Changing a nanobody's side chains against a DUF302 protein

The target is a DUF302 domain-containing protein from a Dehalococcoidia bacterium: MSSSPVLQFRIDLPFAAAEEAVRAALAVEGFGILTEVNVAAVFKSRLGLDTPPQKLLGACNPDLAHASLEAEPSVGAFLPCGVALREGEAPGQTLVALQNPALLAGMFSTPGLETPSLDATTRLTRALSSIGSPV

The starting binder is a nanobody: QVQLVESGGGLVQAGGSLRLSCTASGYAVRNAISAWYRQAPGKERELVAAITFSGILYYADSVKGRFTISRDNTKNTVSLQMDSLKPEDTAVYYCNALAFVPSEGRYRHFWGQGTQVTVSS

Predicted structure:
Amino acid sequence: MSSSPVLQFRIDLPFAAAEEAVRAALAVEGFGILTEVNVAAVFKSRLGLDTPPQKLLGACNPDLAHASLEAEPSVGAFLPCGVALREGEAPGQTLVALQNPALLAGMFSTPGLETPSLDATTRLTRALSSIGSPV
Amino acid sequence: QVQLVESGGGLVQAGGSLRLSCTASGYAVRNAISAWYRQAPGKERELVAAITFSGILYYADSVKGRFTISRDNTKNTVSLQMDSLKPEDTAVYYCNALAFVPSEGRYRHFWGQGTQVTVSS
Repeated sequence: MSSSPVLQFRIDLPFAAAEEAVRAALAVEGFGILTEVNVAAVFKSRLGLDTPPQKLLGACNPDLAHASLEAEPSVGAFLPCGVALREGEAPGQTLVALQNPALLAGMFSTPGLETPSLDATTRLTRALSSIGSPV
Repeated sequence: QVQLVESGGGLVQAGGSLRLSCTASGYAVRNAISAWYRQAPGKERELVAAITFSGILYYADSVKGRFTISRDNTKNTVSLQMDSLKPEDTAVYYCNALAFVPSEGRYRHFWGQGTQVTVSS
């Protein structure tokens, strides 16, 4: 079913509103935002390029992160869970790509990692499905 | 139970003004993302204006400078002031909200039934 490295969603809101919706929906599921990269600002400042809005967020549910790191400390290379927002093709549309935690757990073959990873996938999918549609 | 009810539509001559109102029940408008959409015959529904949780405003290019979205937390309403109306603004206007539903523990989108705006030349 979910063999893709990313889970993709469309939100029918302009970028700023979609970001606020994503942050709110993730918070309902226990995910706070620990990291943030404003990609458009970085490209403007470092490369002199004007690009559409794009932001990379790192989402963390502390209970799930703790369980995952106890089971497999090296999984920290894939944490916090990546959430990438970018402008969609249509006006008033935003696209979101989520890291797929269940796929990552399958790559480690570590006992104890599967349960928190499936829980994370369920919660992230539920959050984004509440404000948008899978694509 | 969440409900959105639009009012204030009607017939107006080009250059005129209308004020649309969306009355919300079942949630507080200060805790929602609110938007106005419109759909003209034979066209797809388009986003016209939005106001975010934090009060950031969005307007479609076709309405910038002529339309103003606002919310009134006391009356629990979201309004769209439409000035300098053009025949091209003729459409059914829909209120939309992204609001938290405590009984479900999640956010959901809600739609009003729509109100007709007709701008005659």

The site centers on a helix whose small alanines (16, 17, 21, 24 and 25) make a low, nonpolar surface around the charged Glu20. At one end lies a loop carrying Asp12, Leu13 and Pro14, and toward the other are Val28 and, on a second helix, Ser130 and Ile131. The nanobody puts CDR1 against the alanines, CDR2 around Glu20 and CDR3 over Val28 and Ile131, while its framework meets the loop.

Residues are numbered sequentially along each chain, and every change is in the binder. None of these binders has been made or tested, so all structures and outcomes are predictions.

The first design has leucine in place of Ile33, a CDR1 residue resting on the target's Leu13, Ala17 and Ala21. It is predicted to bind much more weakly than the start. No reliable binding arrangement emerges, but since the two side chains match in size and are both hydrophobic, the position of the branch probably matters.

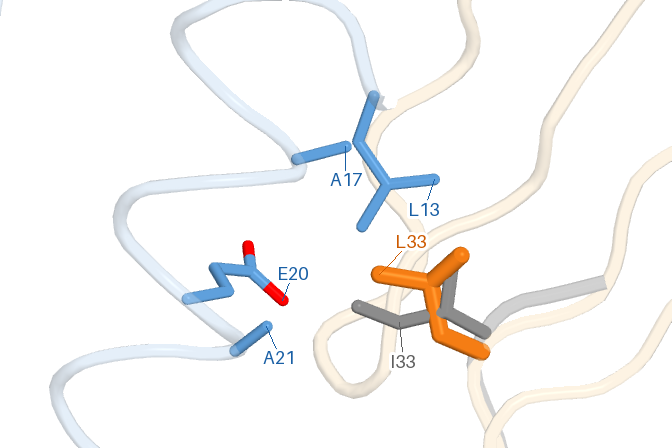
Leucine in place of Ile33 near Leu13, Ala17, Glu20 and Ala21, with the old side chain gray, the new one orange and target residues blue. Throughout, dashed lines are the polar contacts of just the one model drawn; only those that persist from model to model count as bonds in the text.

Next come arginine in place of Phe100 and proline in place of Gly105, both in CDR3. The phenylalanine lies against the target's Val28, which the glycine only grazes. Together the changes are expected to reduce affinity. Both positions meet Val28 much as before, and the binder's Arg106 gains a salt bridge to the target's Glu29. Charge beside a nonpolar patch or a stiffer loop could be responsible.

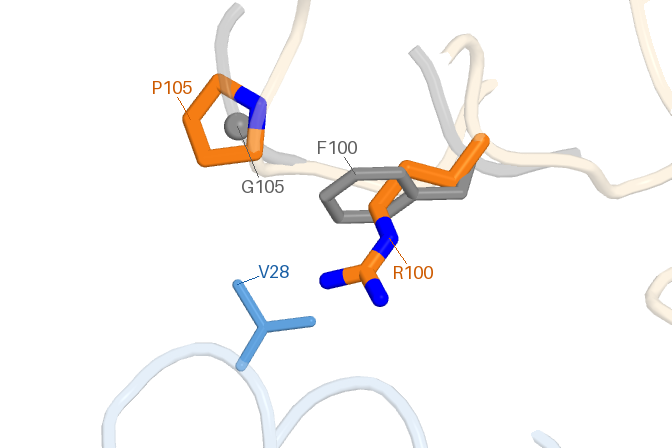
Arginine in place of Phe100 and proline in place of Gly105, beside the target's Val28.

Isoleucine in place of Phe100 alters the Val28 contact alone. Predicted binding is weaker than for the start. Isoleucine scarcely reaches the valine, and although the binder's Tyr107 picks up the target's Ala25, that apparently does not make up for the missing ring.

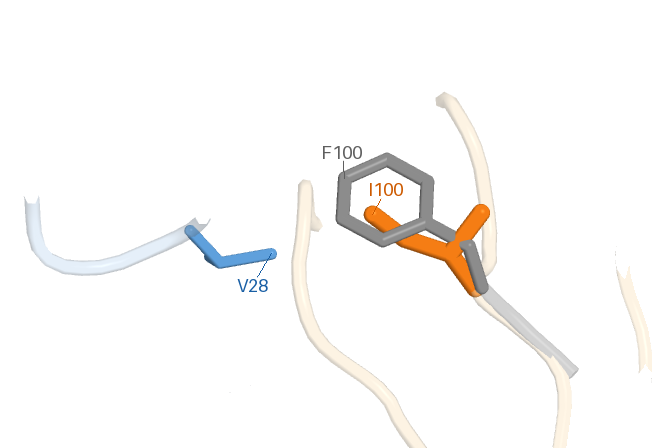
Isoleucine in place of Phe100, beside the target's Val28.

Tryptophan in place of Ile33 revisits the contact with the target's Leu13, Ala17 and Ala21. This is expected to reduce affinity sharply. The complex cannot be modelled with confidence, plausibly because an indole is too bulky for the space isoleucine occupies.

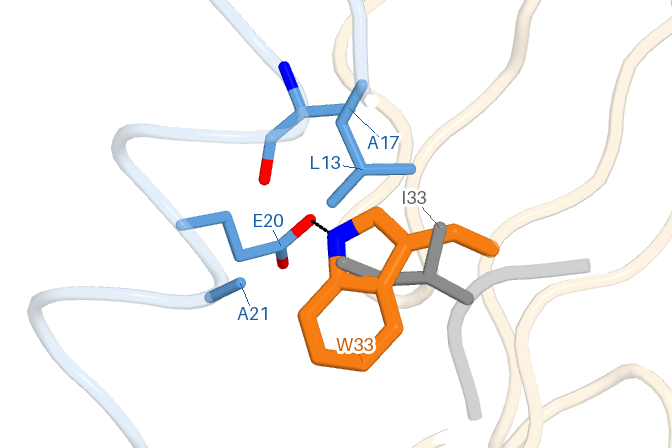
Tryptophan in place of Ile33, with the target's Leu13, Ala17, Glu20 and Ala21.

In CDR2, another design puts asparagine in place of Phe53, which lies across the target's Glu20 and Ala24 and hydrogen bonds to Glu20 through its backbone. It is predicted to bind far more weakly, with no dependable placement on the target. A short polar side chain probably cannot cover the surface that the ring does.

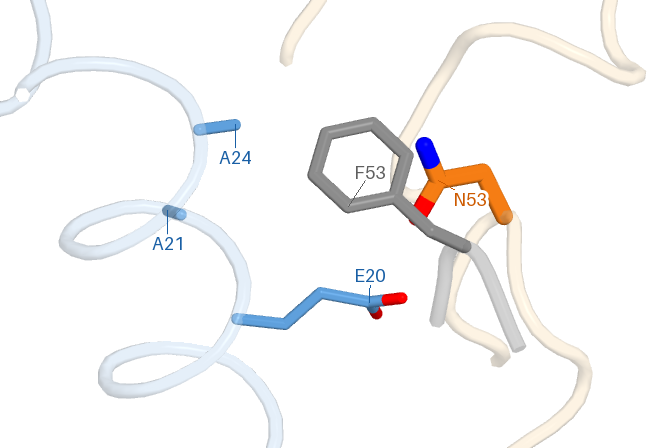
Asparagine in place of Phe53, with the target's Glu20, Ala21 and Ala24.

Still working from the start, the next design combines serine in place of Thr52 with phenylalanine in place of Tyr107. The threonine touches the target's Ala17 and Glu20 and hydrogen bonds to the latter, while the tyrosine covers Ala24 and Val28. The pair is expected to enhance affinity, making this the best design so far, and both changes are kept. Ser52 retains Ala17 and the hydrogen bond but no longer packs against Glu20. Phe107 adds the target's Ala25 and Ile131, though the binder's Leu98 loses its contact with Ala21. Shedding the hydroxyl may let the ring settle into the nonpolar patch, but neither change is tested alone.

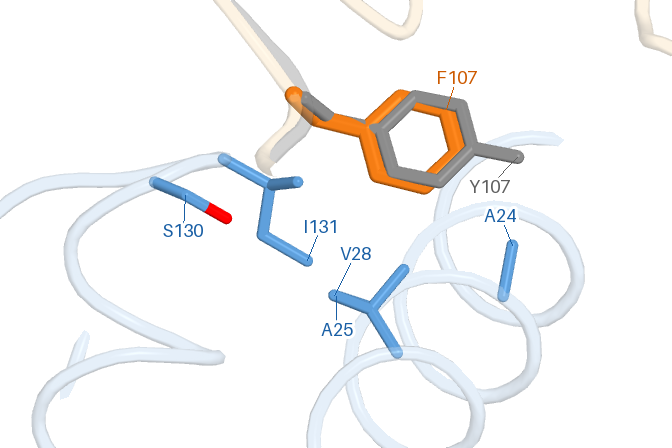
Phenylalanine in place of Tyr107, among the target's Ala24, Ala25, Val28, Ser130 and Ile131.

On that background comes histidine in place of Phe100, the ring against the target's Val28. Predicted affinity falls steeply, and the binder finds no convincing position. Taken with arginine and isoleucine, this suggests that the position needs both reach and a nonpolar face.

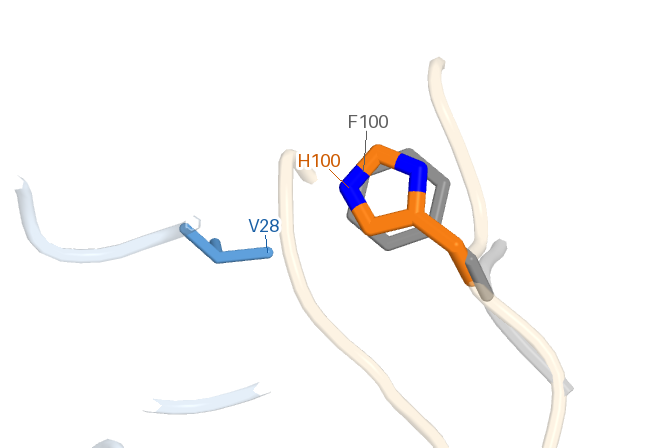
Histidine in place of Phe100, beside the target's Val28.

Valine in place of Tyr58 changes a CDR2 residue that leans on the target's Pro14. The design is predicted to bind much more weakly. Valine still touches Pro14, so the contacts alone do not explain the loss. Aromatic rings often stack well on proline, and valine may be a poor substitute for that broad face.

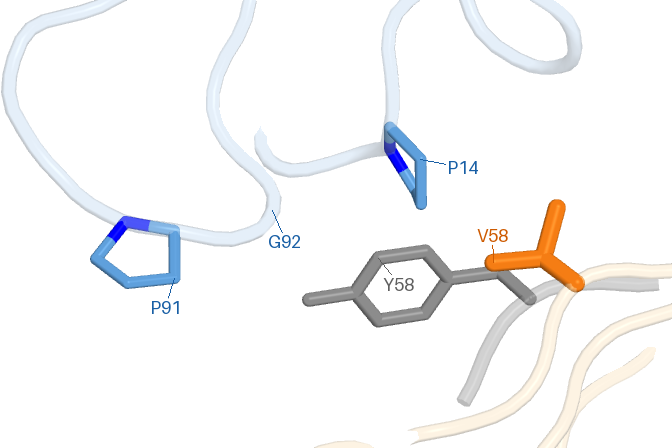
Valine in place of Tyr58, with the target's Pro14, Pro91 and Gly92.

The following design has arginine in place of Phe53 and phenylalanine in place of His109. Phe53 covers the target's Glu20 and Ala24, while His109 in CDR3 touches Ile131 and hydrogen bonds to its backbone. A large drop in affinity is expected. There is no trustworthy complex to inspect, and either losing the ring at 53 or removing the hydrogen-bonding group at 109 could contribute.

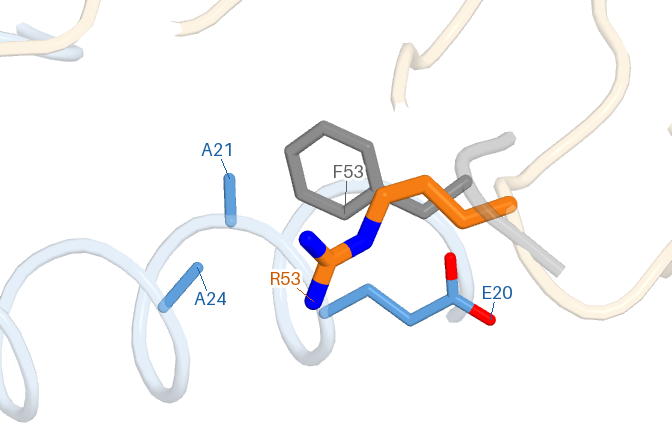
Arginine in place of Phe53, with the target's Glu20, Ala21 and Ala24.

Tryptophan in place of Phe53 offers a different aromatic ring to the target's Glu20 and Ala24. It is predicted to bind far more weakly than the best design so far. Both contacts and the backbone hydrogen bond survive, leaving no evident cause, though the larger ring may be harder to accommodate.

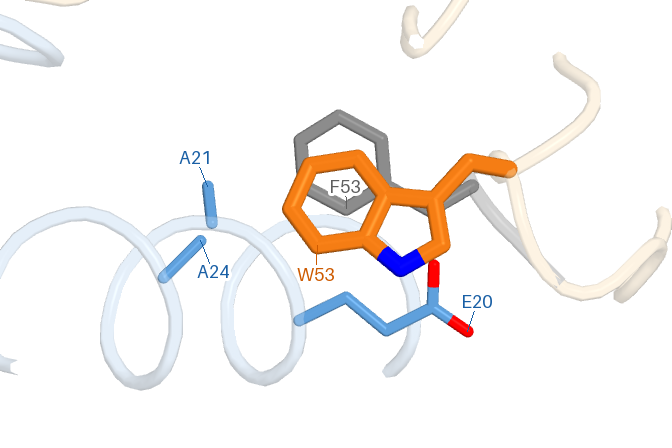
Tryptophan in place of Phe53, with the target's Glu20, Ala21 and Ala24.

Valine in place of Ala99 changes a CDR3 residue with no persistent contact to the target. This design is predicted to bind more tightly and becomes the best design so far, so Val99 is carried forward. The valine makes no lasting contact either. Its effect may be indirect, perhaps steadying the loop between the binder's Leu98 and Phe100, which do touch the target.

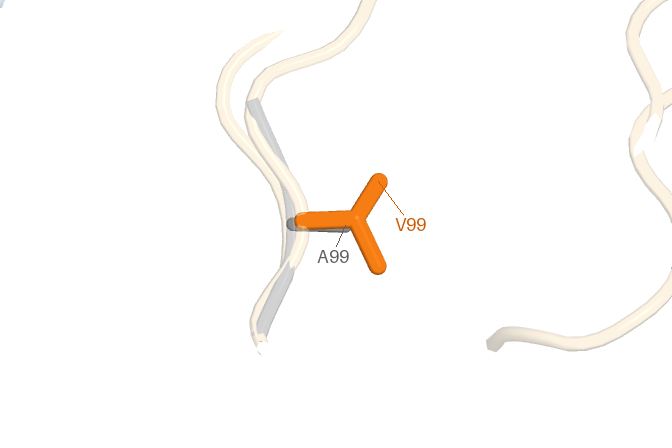
Valine in place of Ala99, with no target residue near enough to show.

With Val99 present, leucine in place of Ile33 is tried again, at the contact with the target's Leu13, Ala17 and Ala21. The change is expected to reduce affinity. Leucine keeps Leu13 and Ala17 but gives up Ala21, which the binder's Phe53 now touches. Elsewhere the binder's Ala50, Ile56 and Phe107 lose the target's Pro14, Ala16 and Ile131, respectively. Such scattered losses suggest that moving one branch shifts how the whole nanobody sits.

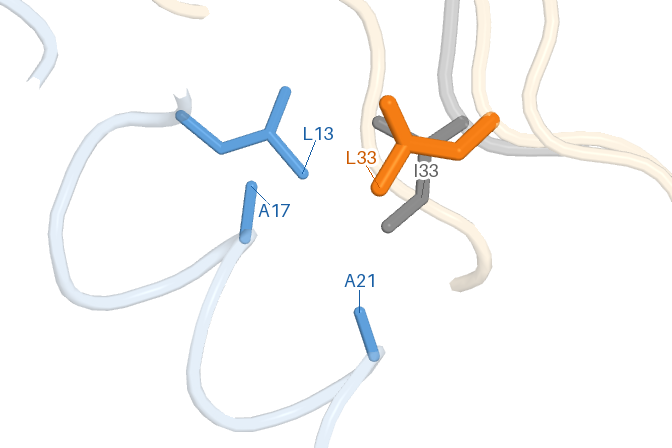
Leucine in place of Ile33, with the target's Leu13, Ala17 and Ala21.

Next is tyrosine in place of His109, which lies against the target's Ile131 and hydrogen bonds to its backbone. This is expected to enhance affinity, and Tyr109 joins Ser52, Val99 and Phe107 in the best design so far. Tyrosine makes the same kinds of contact, so the reason is uncertain. Its longer ring may cover Ile131 better or present the hydrogen bond at a better angle.

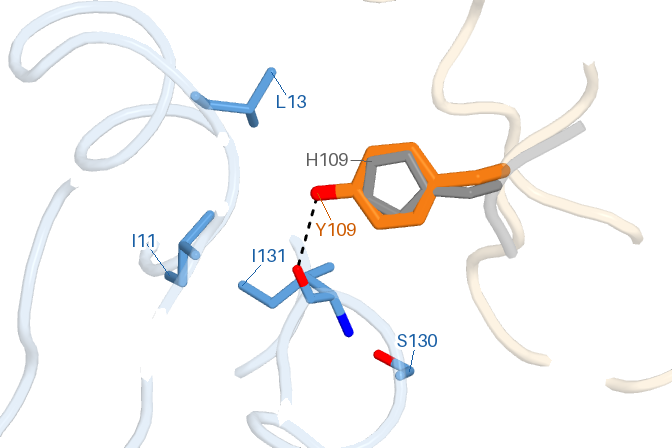
Tyrosine in place of His109, with the target's Ile11, Leu13, Ser130 and Ile131.

Another design pairs tryptophan in place of Phe53 with methionine in place of Phe107. The first ring sits on the target's Glu20 and Ala24, and the second spans Ala24, Ala25, Val28 and Ile131. Much weaker binding is predicted. Tryptophan preserves the contacts at 53, while methionine loses Val28. That loss may matter, but tryptophan has already been unfavorable alone, so methionine's share is unknown.

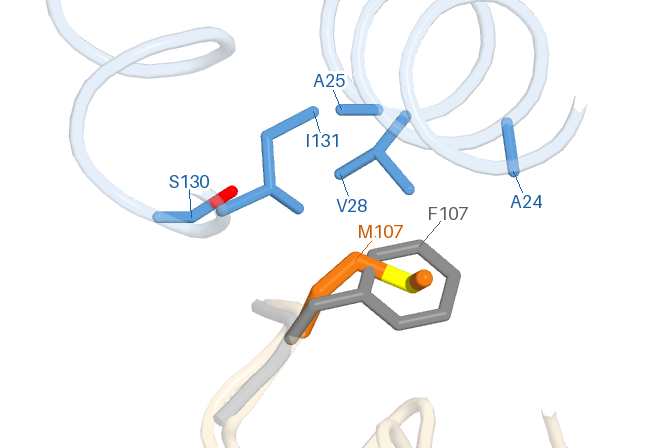
Methionine in place of Phe107, among the target's Ala24, Ala25, Val28, Ser130 and Ile131.

Glycine in place of Arg30 comes together with threonine in place of Ile56. The arginine has no regular partner on the target, and the isoleucine rests on Ala16. Predicted affinity is essentially unchanged, and neither change is kept. Gly30 also stays unengaged, while Thr56 just brushes the target's Ala16 and Glu20. Both positions seem tolerant, unless opposing effects cancel.

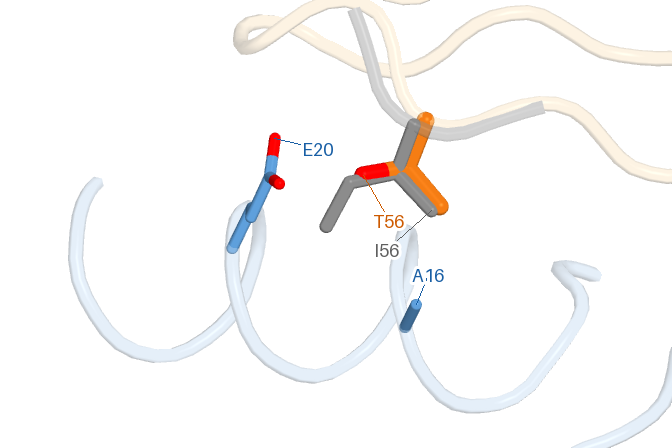
Threonine in place of Ile56, with the target's Ala16 and Glu20.

Tryptophan in place of Phe53 returns as a single change over the target's Glu20 and Ala24, now with Val99 and Tyr109 in the binder. It is predicted to bind more weakly than the best design so far. The indole adds the target's Ala21 to the existing contacts, so fit probably matters more here than the amount of surface touched.

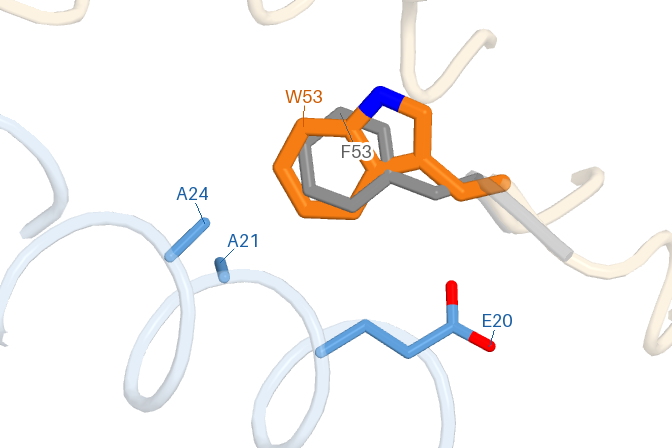
Tryptophan in place of Phe53, beside the target's Glu20, Ala21 and Ala24.

Isoleucine in place of Ser52 is then combined with leucine in place of Tyr109. The serine touches the target's Ala17 and hydrogen bonds to Glu20, and the tyrosine touches Ile131 and bonds to its backbone. These changes are expected to reduce affinity greatly, and no well-defined complex results. Neither new side chain can form a hydrogen bond, a likely cause, although their effects cannot be separated.

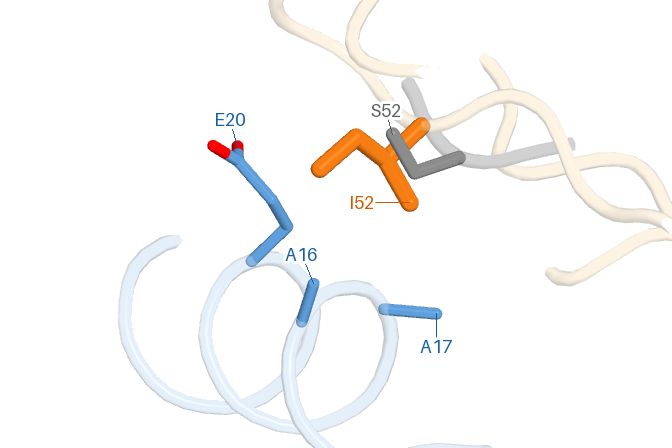
Isoleucine in place of Ser52, with the target's Ala16, Ala17 and Glu20.

Tyrosine in place of Ser54 changes a residue that hydrogen bonds to the target's Glu20 through both backbone and side chain. The prediction is weaker binding. The backbone bond remains and the ring lies against Glu20, but the side-chain bond is gone, presumably because tyrosine holds its hydroxyl too far out to meet the carboxylate.

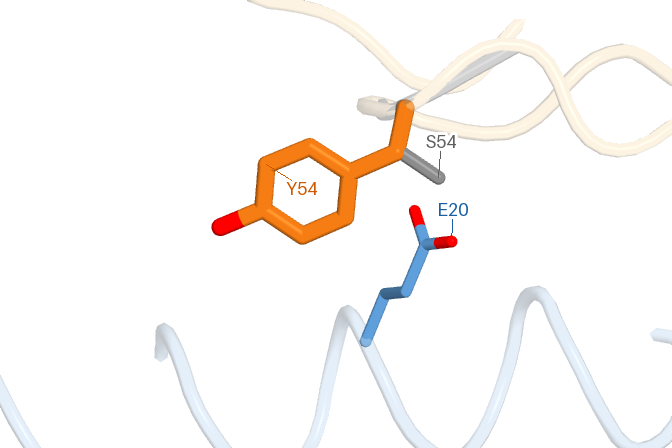
Tyrosine in place of Ser54, beside the target's Glu20.

The best design overall has serine in place of Thr52, valine in place of Ala99, phenylalanine in place of Tyr107 and tyrosine in place of His109, and it is predicted to bind much more tightly than the start, with a confidently modelled interface.

Its sequence is: QVQLVESGGGLVQAGGSLRLSCTASGYAVRNAISAWYRQAPGKERELVAAISFSGILYYADSVKGRFTISRDNTKNTVSLQMDSLKPEDTAVYYCNALVFVPSEGRFRYFWGQGTQVTVSS

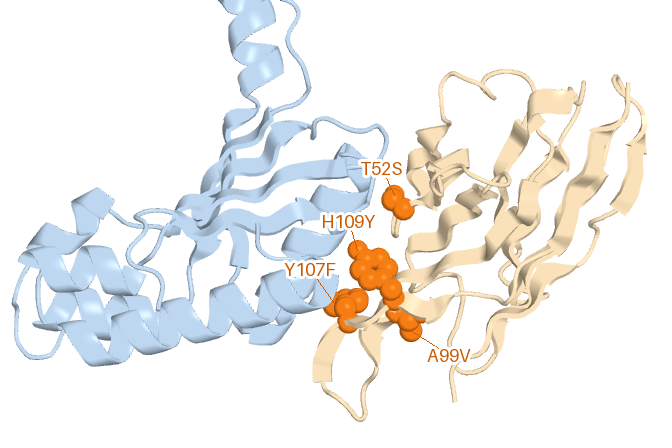
The whole final complex, with the target pale blue, the binder pale orange and side chains that differ from the start as orange spheres.

The predictions favor a binder that meets the target's Glu20 with short hydrogen-bond donors and covers the surrounding nonpolar surface with closely fitting side chains. Around Glu20, that means serines at binder positions 52 and 54, supported by the backbone of 53 and 54. Along the helix, it means isoleucine at 33 and phenylalanine at 53, 100 and 107, although the evidence for 52 and 107 comes only from paired changes. Tyrosine is favored at 58, against the target's Pro14, and at 109, where it both touches Ile131 and bonds to its backbone. Valine at 99 appears to help indirectly, while the framework contacts from Tyr37 and Leu47 persist but are untested.

The changes to avoid are polar or charged replacements for the binder's Phe53 and Phe100, smaller aliphatic residues at 58 and 100, and bulky replacements for the serines around Glu20. Even conservative changes, such as leucine at 33 or tryptophan at 53, are predicted to weaken binding, which suggests that this surface asks for a matching shape as well as hydrophobic character.